Improving an antibody Fv against an Hth domain-containing protein

The target is an Hth domain-containing protein from Halococcus thailandensis, or possibly one domain of it: MIPVTEERDDEGQYSSSWSEADFLEALREFDGVAGTRDVAERVGCSRKTAYRWLTDLAEKNEIDQRTAGRELIWLLAEDG

The starting antibody Fv is: VH: QVQLQQSGPDVVRPGVSVKISCKGSGYNIDDASMHWVKQSHAKSLEWIGVIFPRINEIKYNQKFKGKAAITVDKSSSTAYLELARLTSEDSAIYYCASFDHYDDGEYWGQGTSVTVSS VL: DIVLTQSPATLSVTPGDSVSLSCRASQTVGKNLHWYQQKSHESPRLLIKYASERASGIPSRFSGSGSGTDFTLSINSVETEDFGMYFCQQDYQTPATFGAGTKLELK

Predicted structure:
């Protein structure tokens, strides 16, 4: 299966044609709470790619960022 | 490469305060969590607390509430640990440690010795 | 607070020996158990995260296993550079806590 769009990210890696919806759906599959690595594995992208998408969503207030231990935790926003 | 550079050693009298700095380079401090750890002896490591600069959240070990204050200056990429009302029990090496969530890496400062003497 | 008990306190070995270091938690920490090395006059160095995942740049002679309350750090064929202190650390529950350490020393 061939990605629809291939563009390089900031590290020179090809990006697949993912969308914000892919990351939000991954969070829903983890009952609204997940770490970056888990989201990356579910979406099928690198951990750095997931981190960038999730951080962007958090800056838009579509998800929240929290921590548990050394892990960064992403949460679906209650009113978002 | 990420580097954490801590301020030099302090020798102080009981009852005063000390402020230790931890300057980071090679990363975006908003991508990190900054931890402080106390080592009184080679075997006695204690977690003091953490600051999450992006969300401006601080968590403390209850043992150090009222003793330690953690702050950050994002413009200089520097975290601070202030220790109040020092006693001989506060004599230790204090480490800062960064967990960089962008590169999934962990980095430690070189440690700052604080000696409280009468 | 979760207490981490490390054993033995000291392990005296000859280079080339294989050893195991134990860490037992007073309650379950799942896989949120990490191992650090600290050589004399140095900062701690992360060896193993999440019980079994080697940190970047850590030689394959280091391995970790366990979950829940019982954890092991194994060093296959100890090298002279491996002597020093080894600490386990949990961050399953606040406050994060460390074990008292195991000293690995030349026999």
């Amino acid at each position: 299966m061939i990605p629809v769009t291939e563009e390089r990210d900031d590290e020179g890696q090809y990006s697949s044609s993912w969308s914000e919806a892919d990351f939000l759906e991954a969070l829903r599959e983890f009952d609204g709470v997940a770490g970056t690595r888990d989201v990356a594995e579910r979406v099928g992208c690198s951990r750095k790619t997931a981190y960038r998408w999730l951080t962007d969503l958090a800056e838009k207030n579509e998800i929240d960022q929290r921590t548990a231990g050394r892990e960064l935790i992403w949460l679906l926003a209650e009113d978002g | 490469q990420v580097q954490l550079q801590q301020s030099g050693p302090d020798v102080v009298r009981p009852g005063v305060s000390v402020k230790i700095s931890c300057k980071g380079s090679g990363y975006n401090i908003d991508d990190a969590s900054m931890h402080w750890v106390k080592q009184s002896h080679a075997k006695s490591l204690e977690w003091i607390g953490v600051i999450f600069p992006r969300i401006n959240e601080i968590k403390y070990n209850q043992k150090f509430k009222g003793k330690a204050a953690i702050t950050v200056d994002k413009s200089s990429s520097t975290a601070y640990l202030e220790l109040a009302r020092l006693t001989s029990e506060d004599s230790a090496i204090y480490y800062c440690a960064s967990f960089d969530h962008y590169d999934d890496g962990e980095y430690w400062g070189q440690g700052t010795s604080v000696t409280v003497s009468s | 607070d979760i207490v981490l008990t490390q054993s033995p306190a000291t392990l005296s070995v000859t280079p080339g020996d294989s050893v195991s270091l134990s860490c037992r938690a007073s309650q379950t920490v799942g896989k949120n158990l990490h191992w650090y090395q600290q050589k004399s006059h140095e900062s701690p160095r992360l060896l193993i995260k999440y019980a079994s995942e080697r940190a970047s740049g850590i030689p394959s002679r280091f391995s970790g296993s366990g979950s829940g309350t019982d954890f092991t750090l194994s060093i296959n064929s100890v090298e002279t550079e491996d002597f020093g202190m080894y600490f386990c650390q949990q961050d399953y529950q606040t406050p994060a806590t460390f074990g008292a350490g195991t000293k690995l020393e030349l026999k």

Antibody residues are marked HC (heavy chain) or LC (light chain) and numbered sequentially along each chain. Unmarked residues belong to the target. Every structure and binding outcome here is a computed prediction, and nothing is measured.

The site is rich in positive charge. Its helices present Arg37, Arg47, Lys48, Tyr51, Arg52, Thr55 and Glu59, while strands and a loop supply Gln65, Thr67, Gly69, Arg70, Glu71 and Leu72. At the start, the HC loops cover the area around Tyr51, and both chains surround Arg70. Each round mutates the current lead, the best design so far, and is judged against it.

In round 1, HC Tyr102Glu + LC Glu53Pro is predicted to be roughly neutral for binding. HC Glu102 still rests against Lys48 and Tyr51, and trades a backbone hydrogen bond to Arg47 for a salt bridge with Arg52. LC Pro53 gives up the glutamate's bridge to Arg37. Gains and losses may cancel, and neither mutation is kept.

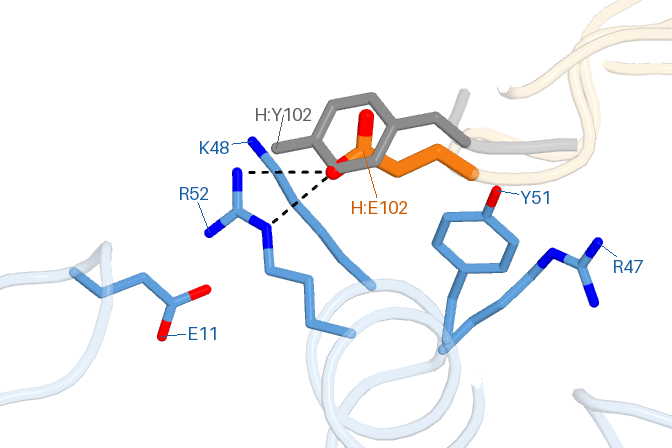
HC Tyr102Glu near Arg47, Lys48, Tyr51 and Arg52, with the old side chain gray, the new one orange and target residues blue. In every panel, a dashed line is a polar contact in that particular model; the text follows the consensus of the predictions, so the two can differ.

With HC Asp30Asn + HC His101Phe in round 2, predicted binding comes out stronger than for the current lead. In CDR-H3, HC Phe101 preserves the histidine's contacts with Arg47, Tyr51 and Leu72 and also reaches Glu71. HC Asn30 grazes Tyr51, where the aspartate had no lasting contact. A larger, nonpolar ring plausibly suits the surface around Leu72, although either mutation could be responsible. Both are carried forward.

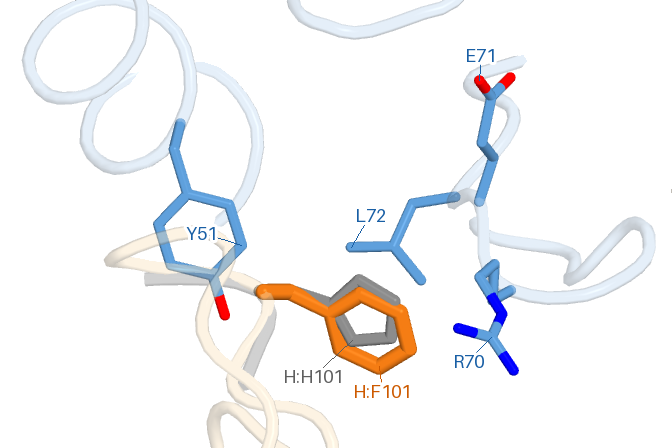
HC His101Phe beside Tyr51, Arg70, Glu71 and Leu72.

Modeling of round 3 suggests that, upon HC Asp103Glu + LC Tyr50Arg, the antibody gains affinity. HC Asp103 only brushed Arg47 and Lys48, whereas the longer glutamate forms a salt bridge with Lys48. In CDR-L2, LC Arg50 exchanges the tyrosine's packing against Arg70 for a bridge to Glu71. The new charge pairs seem to outweigh its closeness to the positive Arg37. Both mutations join the lead.

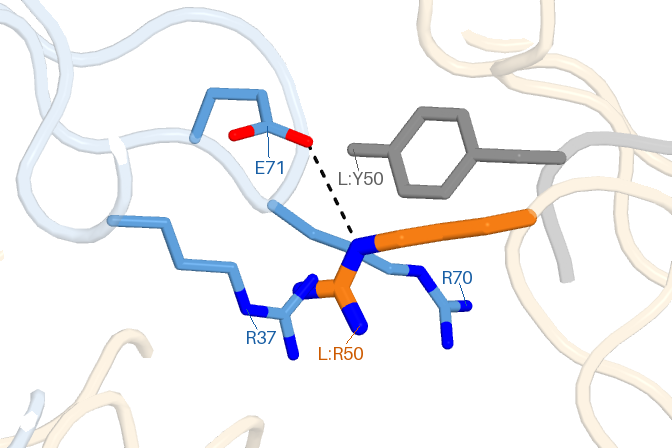
LC Tyr50Arg with Arg37, Arg70 and Glu71.

Under the round 4 variant, HC Glu103Asp + HC Asp104Gly, interaction with the target is expected to be strongly disfavored. CDR-H3 loses its salt bridges to Lys48 and Arg37, and the antibody shifts on the target. These acids probably help anchor the loop on the basic surface, so losing them together is costly. The lead is unchanged.

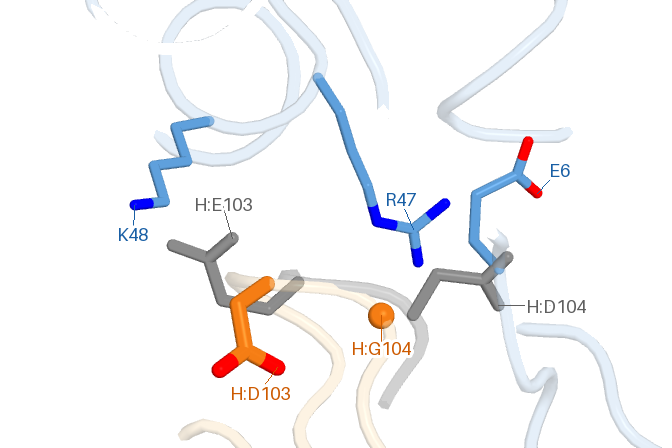
HC Glu103Asp + HC Asp104Gly near Glu6, Arg47 and Lys48, with the old antibody laid onto the new pose.

As far as predicted binding goes, LC His34Ile + LC Asp91Ser in round 5 is detrimental. LC Ile34 still touches Arg70 but cannot make the histidine's hydrogen bond. LC Ser91 loses the aspartate's salt bridge and hydrogen bond to Arg70 and only skims Gly69. An enclosed arginine generally needs polar partners, which may explain the drop. The pair is discarded.

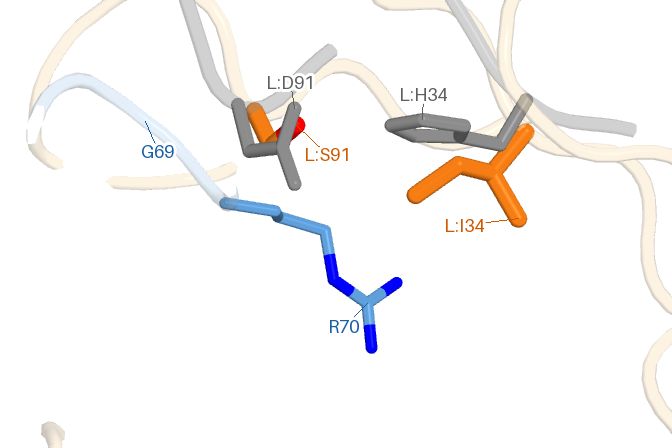
LC His34Ile + LC Asp91Ser around Gly69 and Arg70.

With HC Gly105Glu in round 6, computed binding is stronger than for the current lead. Neither residue at this CDR-H3 position makes a stable contact with the target. Elsewhere, HC Phe101 picks up contact with Glu71, and LC Asp91 loses its hydrogen bond to the Arg70 backbone. The contacts do not clearly explain the gain, though extra negative charge or a stiffer loop might. The mutation is kept.

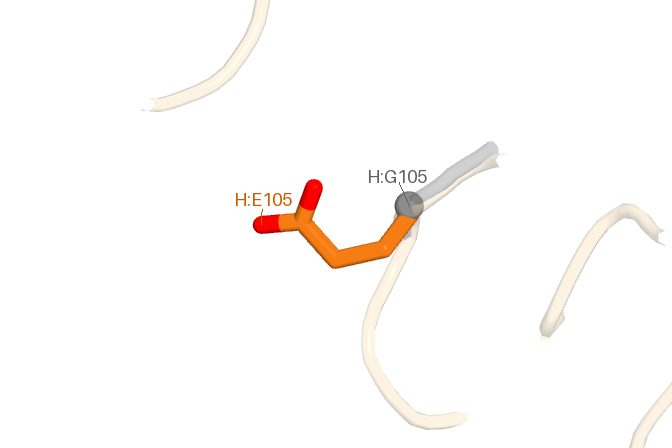
HC Gly105Glu, with no target residue close enough to be drawn.

For round 7, modeling suggests that the antibody roughly retains its affinity upon HC Lys59Glu + HC Phe99Thr. HC Glu59 loses only the lysine's faint contact with Thr67, and HC Thr99 lies against Arg70 as the ring did. LC Gln89 and LC Asp91 lose their polar bonds to Arg70, perhaps offset by new CDR-H2 contacts with Gln65 and Leu72. The current lead stays.

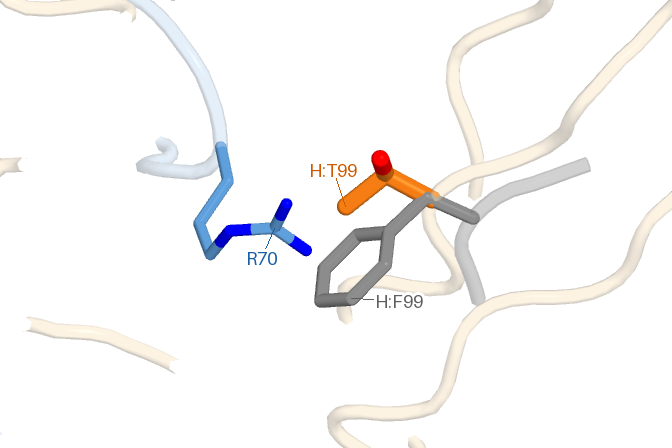
HC Phe99Thr next to Arg70.

Under HC Phe99Gly + HC Glu103Asp in round 8, the modeled interaction is heavily disfavored. Glycine leaves no side chain to support Arg70, and HC Phe101 comes away from Arg70 and Glu71. HC Asp103 keeps the Lys48 salt bridge this time, which points toward lost packing as a cause, although the two mutations cannot be separated. Neither is adopted.

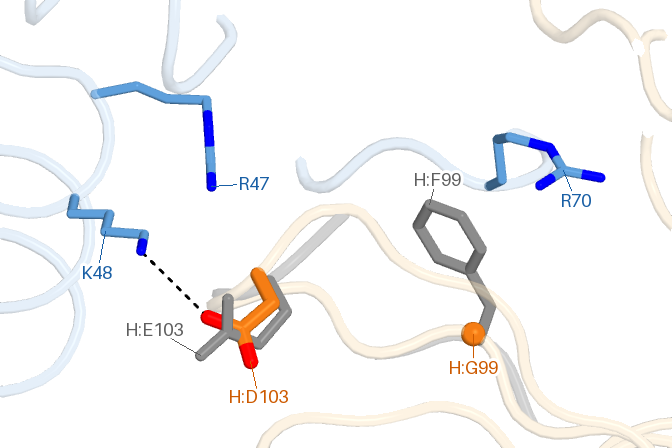
HC Phe99Gly + HC Glu103Asp with Arg47, Lys48 and Arg70.

In round 9, LC Asp91Thr is predicted to be detrimental to binding. The CDR-L3 aspartate sat against Gly69 and paired with the charge of Arg70, while the neutral threonine hardly reaches either. No other contact changes, so this result, like the earlier serine variant, argues for an acid that fits snugly here. The lead keeps LC Asp91.

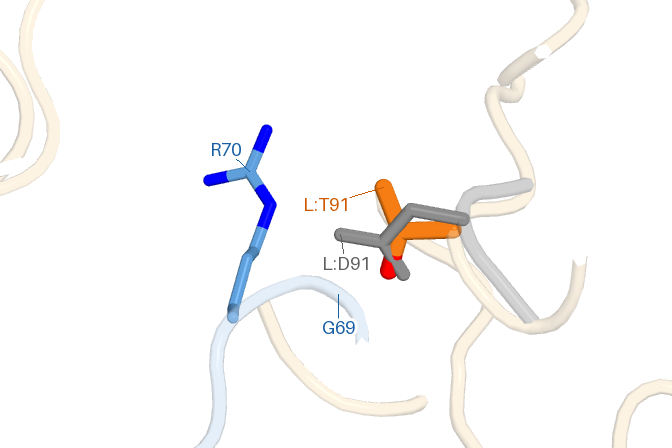
LC Asp91Thr beside Gly69 and Arg70.

With HC Phe99Tyr + HC Tyr102Asn in round 10, predicted binding comes out weaker than for the current lead. HC Tyr99 still meets Arg70. HC Asn102 holds on to Arg47 and Tyr51 but no longer covers Lys48 and Arg52, whose long side chains offer good surfaces for a ring. That loss, or the added hydroxyl on HC Tyr99, could be responsible, and both mutations are dropped.

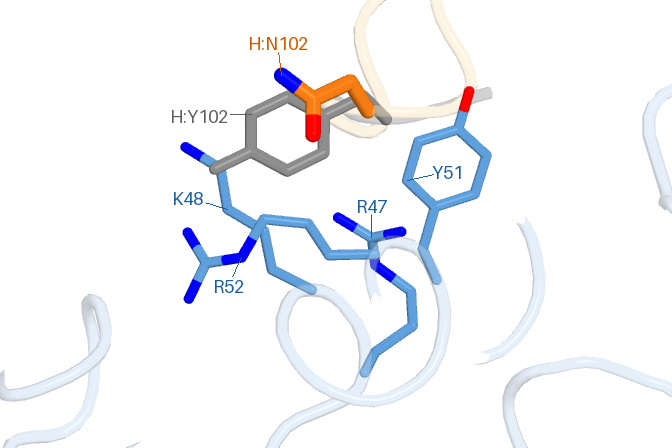
HC Tyr102Asn among Arg47, Lys48, Tyr51 and Arg52.

Modeling of round 11 suggests that, upon HC Arg54Val, the antibody loses affinity. This CDR-H2 arginine hydrogen-bonded to Tyr51, lay along Thr55 and formed a salt bridge with Glu59. The short, nonpolar valine touches Leu72 instead. New contacts with Arg70 from HC Ser33, HC His35 and HC Phe52 apparently fail to compensate, and the arginine stays.

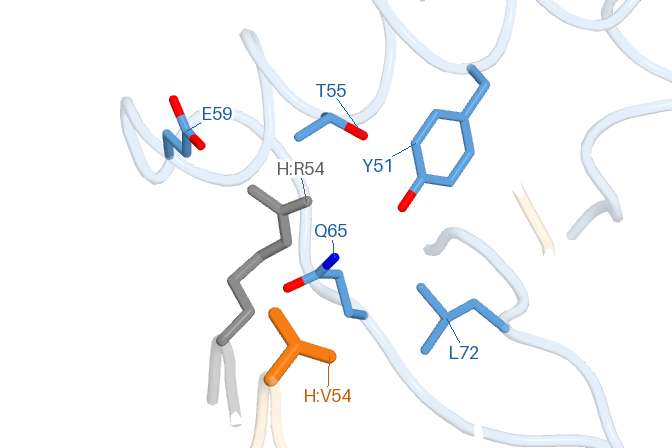
HC Arg54Val with Tyr51, Thr55, Glu59, Gln65 and Leu72.

Under the round 12 variant, HC Asp31Ser + HC Phe101Leu, binding is expected to be strongly disfavored. In CDR-H1, HC Ser31 loses the aspartate's hydrogen bond and close packing with Tyr51, and HC Arg54 also loses its bond to that tyrosine. HC Leu101 keeps Arg47, Arg70 and Leu72 but misses Glu71. A looser hold on Tyr51 and the missing ring may both contribute. The pair is set aside.

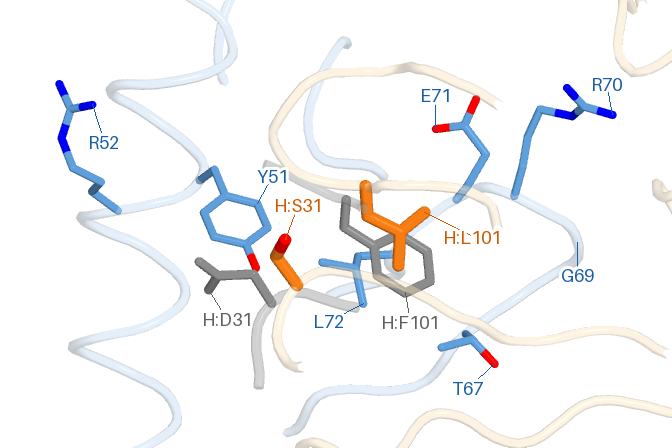
HC Asp31Ser + HC Phe101Leu near Tyr51, Arg52, Arg70, Glu71 and Leu72.

As far as computed binding goes, LC His34Gln + LC Arg50Asn in round 13 is detrimental. LC Gln34 touches Arg70 without the histidine's hydrogen bond, and the bonds from LC Tyr36 and LC Gln89 vanish too. LC Asn50 gives up the Glu71 salt bridge. The cost cannot be assigned to either mutation, but the contacts suggest that geometry matters around Arg70 as well as polarity. Neither is kept.

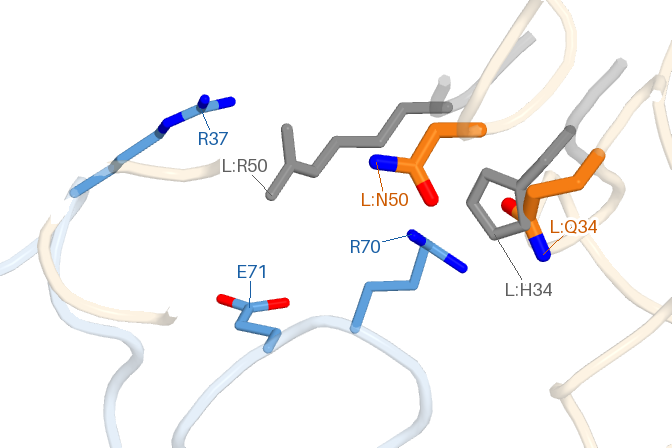
LC His34Gln + LC Arg50Asn with Arg37, Arg70 and Glu71.

With HC Phe99Trp + LC Arg50Tyr in round 14, modeled binding is weaker than for the current lead. HC Trp99 remains against Arg70. LC Tyr50 removes the like charge near Arg37 and contacts both Arg37 and Glu71, but replaces the Glu71 salt bridge with a hydrogen bond. The charge pair may be worth more, or tryptophan may be too bulky. The lead stands.

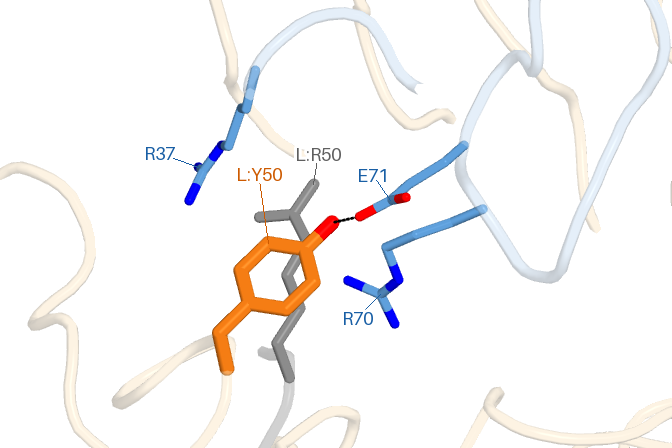
LC Arg50Tyr beside Arg37, Arg70 and Glu71.

For round 15, modeling suggests a large loss of affinity upon HC Arg54Val + HC Phe101Ile. HC Val54 touches Tyr51 but lacks the arginine's polar bonds. HC Ile101 retains only Leu72, losing Arg70, Glu71 and the backbone hydrogen bond to Arg47, while HC Asp31 leaves Tyr51. The drop exceeds that for HC Arg54Val alone, suggesting that branched isoleucine is a poor substitute for the flat ring. Both are rejected.

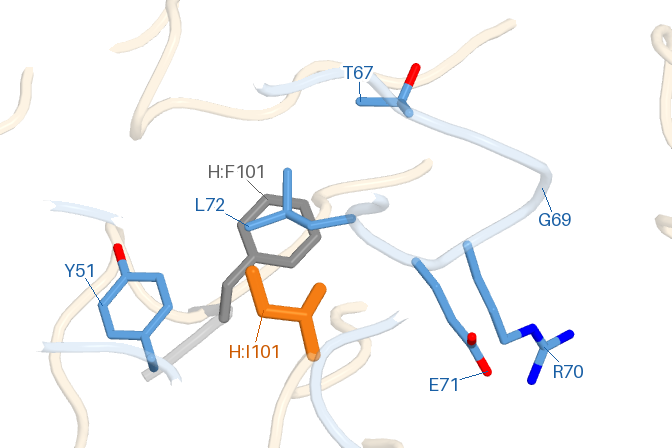
HC Phe101Ile near Tyr51, Arg70, Glu71 and Leu72.

Under HC Arg54Ile in round 16, interaction with the target is predicted to be strongly disfavored. Like valine in round 11, isoleucine settles against Leu72 and abandons Tyr51, Thr55 and Glu59. Hydrophobic contact seems unable to replace the arginine's reach and charge, though the contacts do not show why isoleucine fares worse than valine. The mutation is not kept.

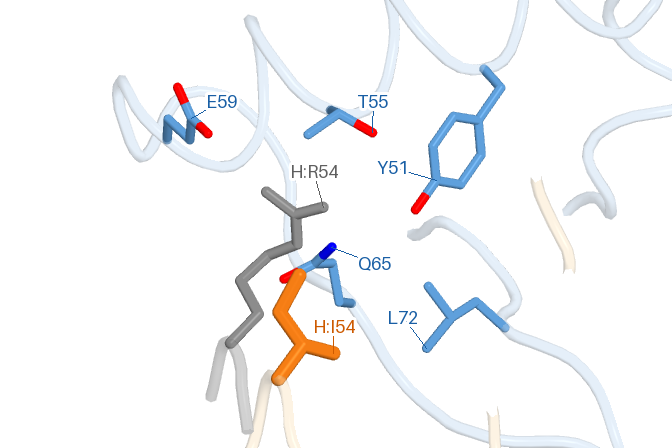
HC Arg54Ile with Tyr51, Thr55, Glu59, Gln65 and Leu72.

The best design overall is the lead from round 6, carrying HC Asp30Asn + HC His101Phe + HC Asp103Glu + HC Gly105Glu + LC Tyr50Arg. It is predicted to bind far better than the starting antibody, and its interface is modeled with confidence.

Its sequence is: VH: QVQLQQSGPDVVRPGVSVKISCKGSGYNINDASMHWVKQSHAKSLEWIGVIFPRINEIKYNQKFKGKAAITVDKSSSTAYLELARLTSEDSAIYYCASFDFYEDEEYWGQGTSVTVSS VL: DIVLTQSPATLSVTPGDSVSLSCRASQTVGKNLHWYQQKSHESPRLLIKRASERASGIPSRFSGSGSGTDFTLSINSVETEDFGMYFCQQDYQTPATFGAGTKLELK

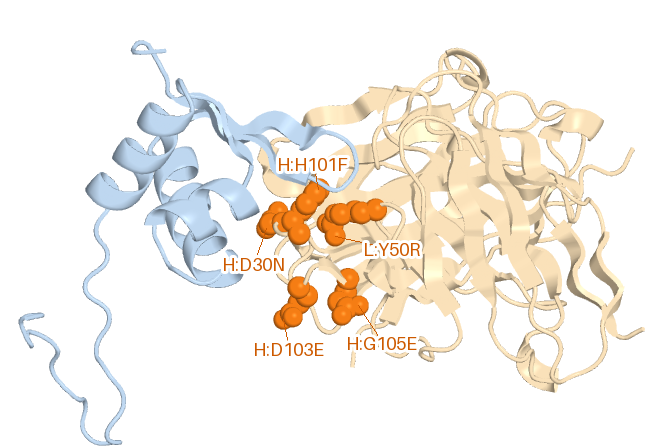
The whole final complex, with the target pale blue, the antibody pale orange and side chains that differ from the start as orange spheres.

The predictions favor a binder that encloses Arg70 with acids and well-placed polar groups: LC Asp91 and HC Glu106 for charge, and LC His34, LC Tyr36 and LC Gln89 for hydrogen bonds. HC Phe99 adds packing there, although a variant with threonine fares about as well. Around Tyr51, they favor HC Asp31 and the long, positive HC Arg54, which also reaches Glu59. CDR-H3 does best with aromatic rings at HC 101 and HC 102 followed by a run of acids, in which HC Glu103 pairs with Lys48, HC Asp104 pairs with Arg37, and HC Glu105 helps without a steady contact. LC Arg50 supplies a positive partner for Glu71.

The changes to avoid, on these predictions, are branched hydrophobic residues at HC 54 and small neutral ones at LC 91. Paired mutations also warn, less directly, against glycine at HC 99 or HC 104, aliphatic residues at HC 101, a shorter acid at HC 103, and replacing HC Asp31, LC His34 or LC Arg50.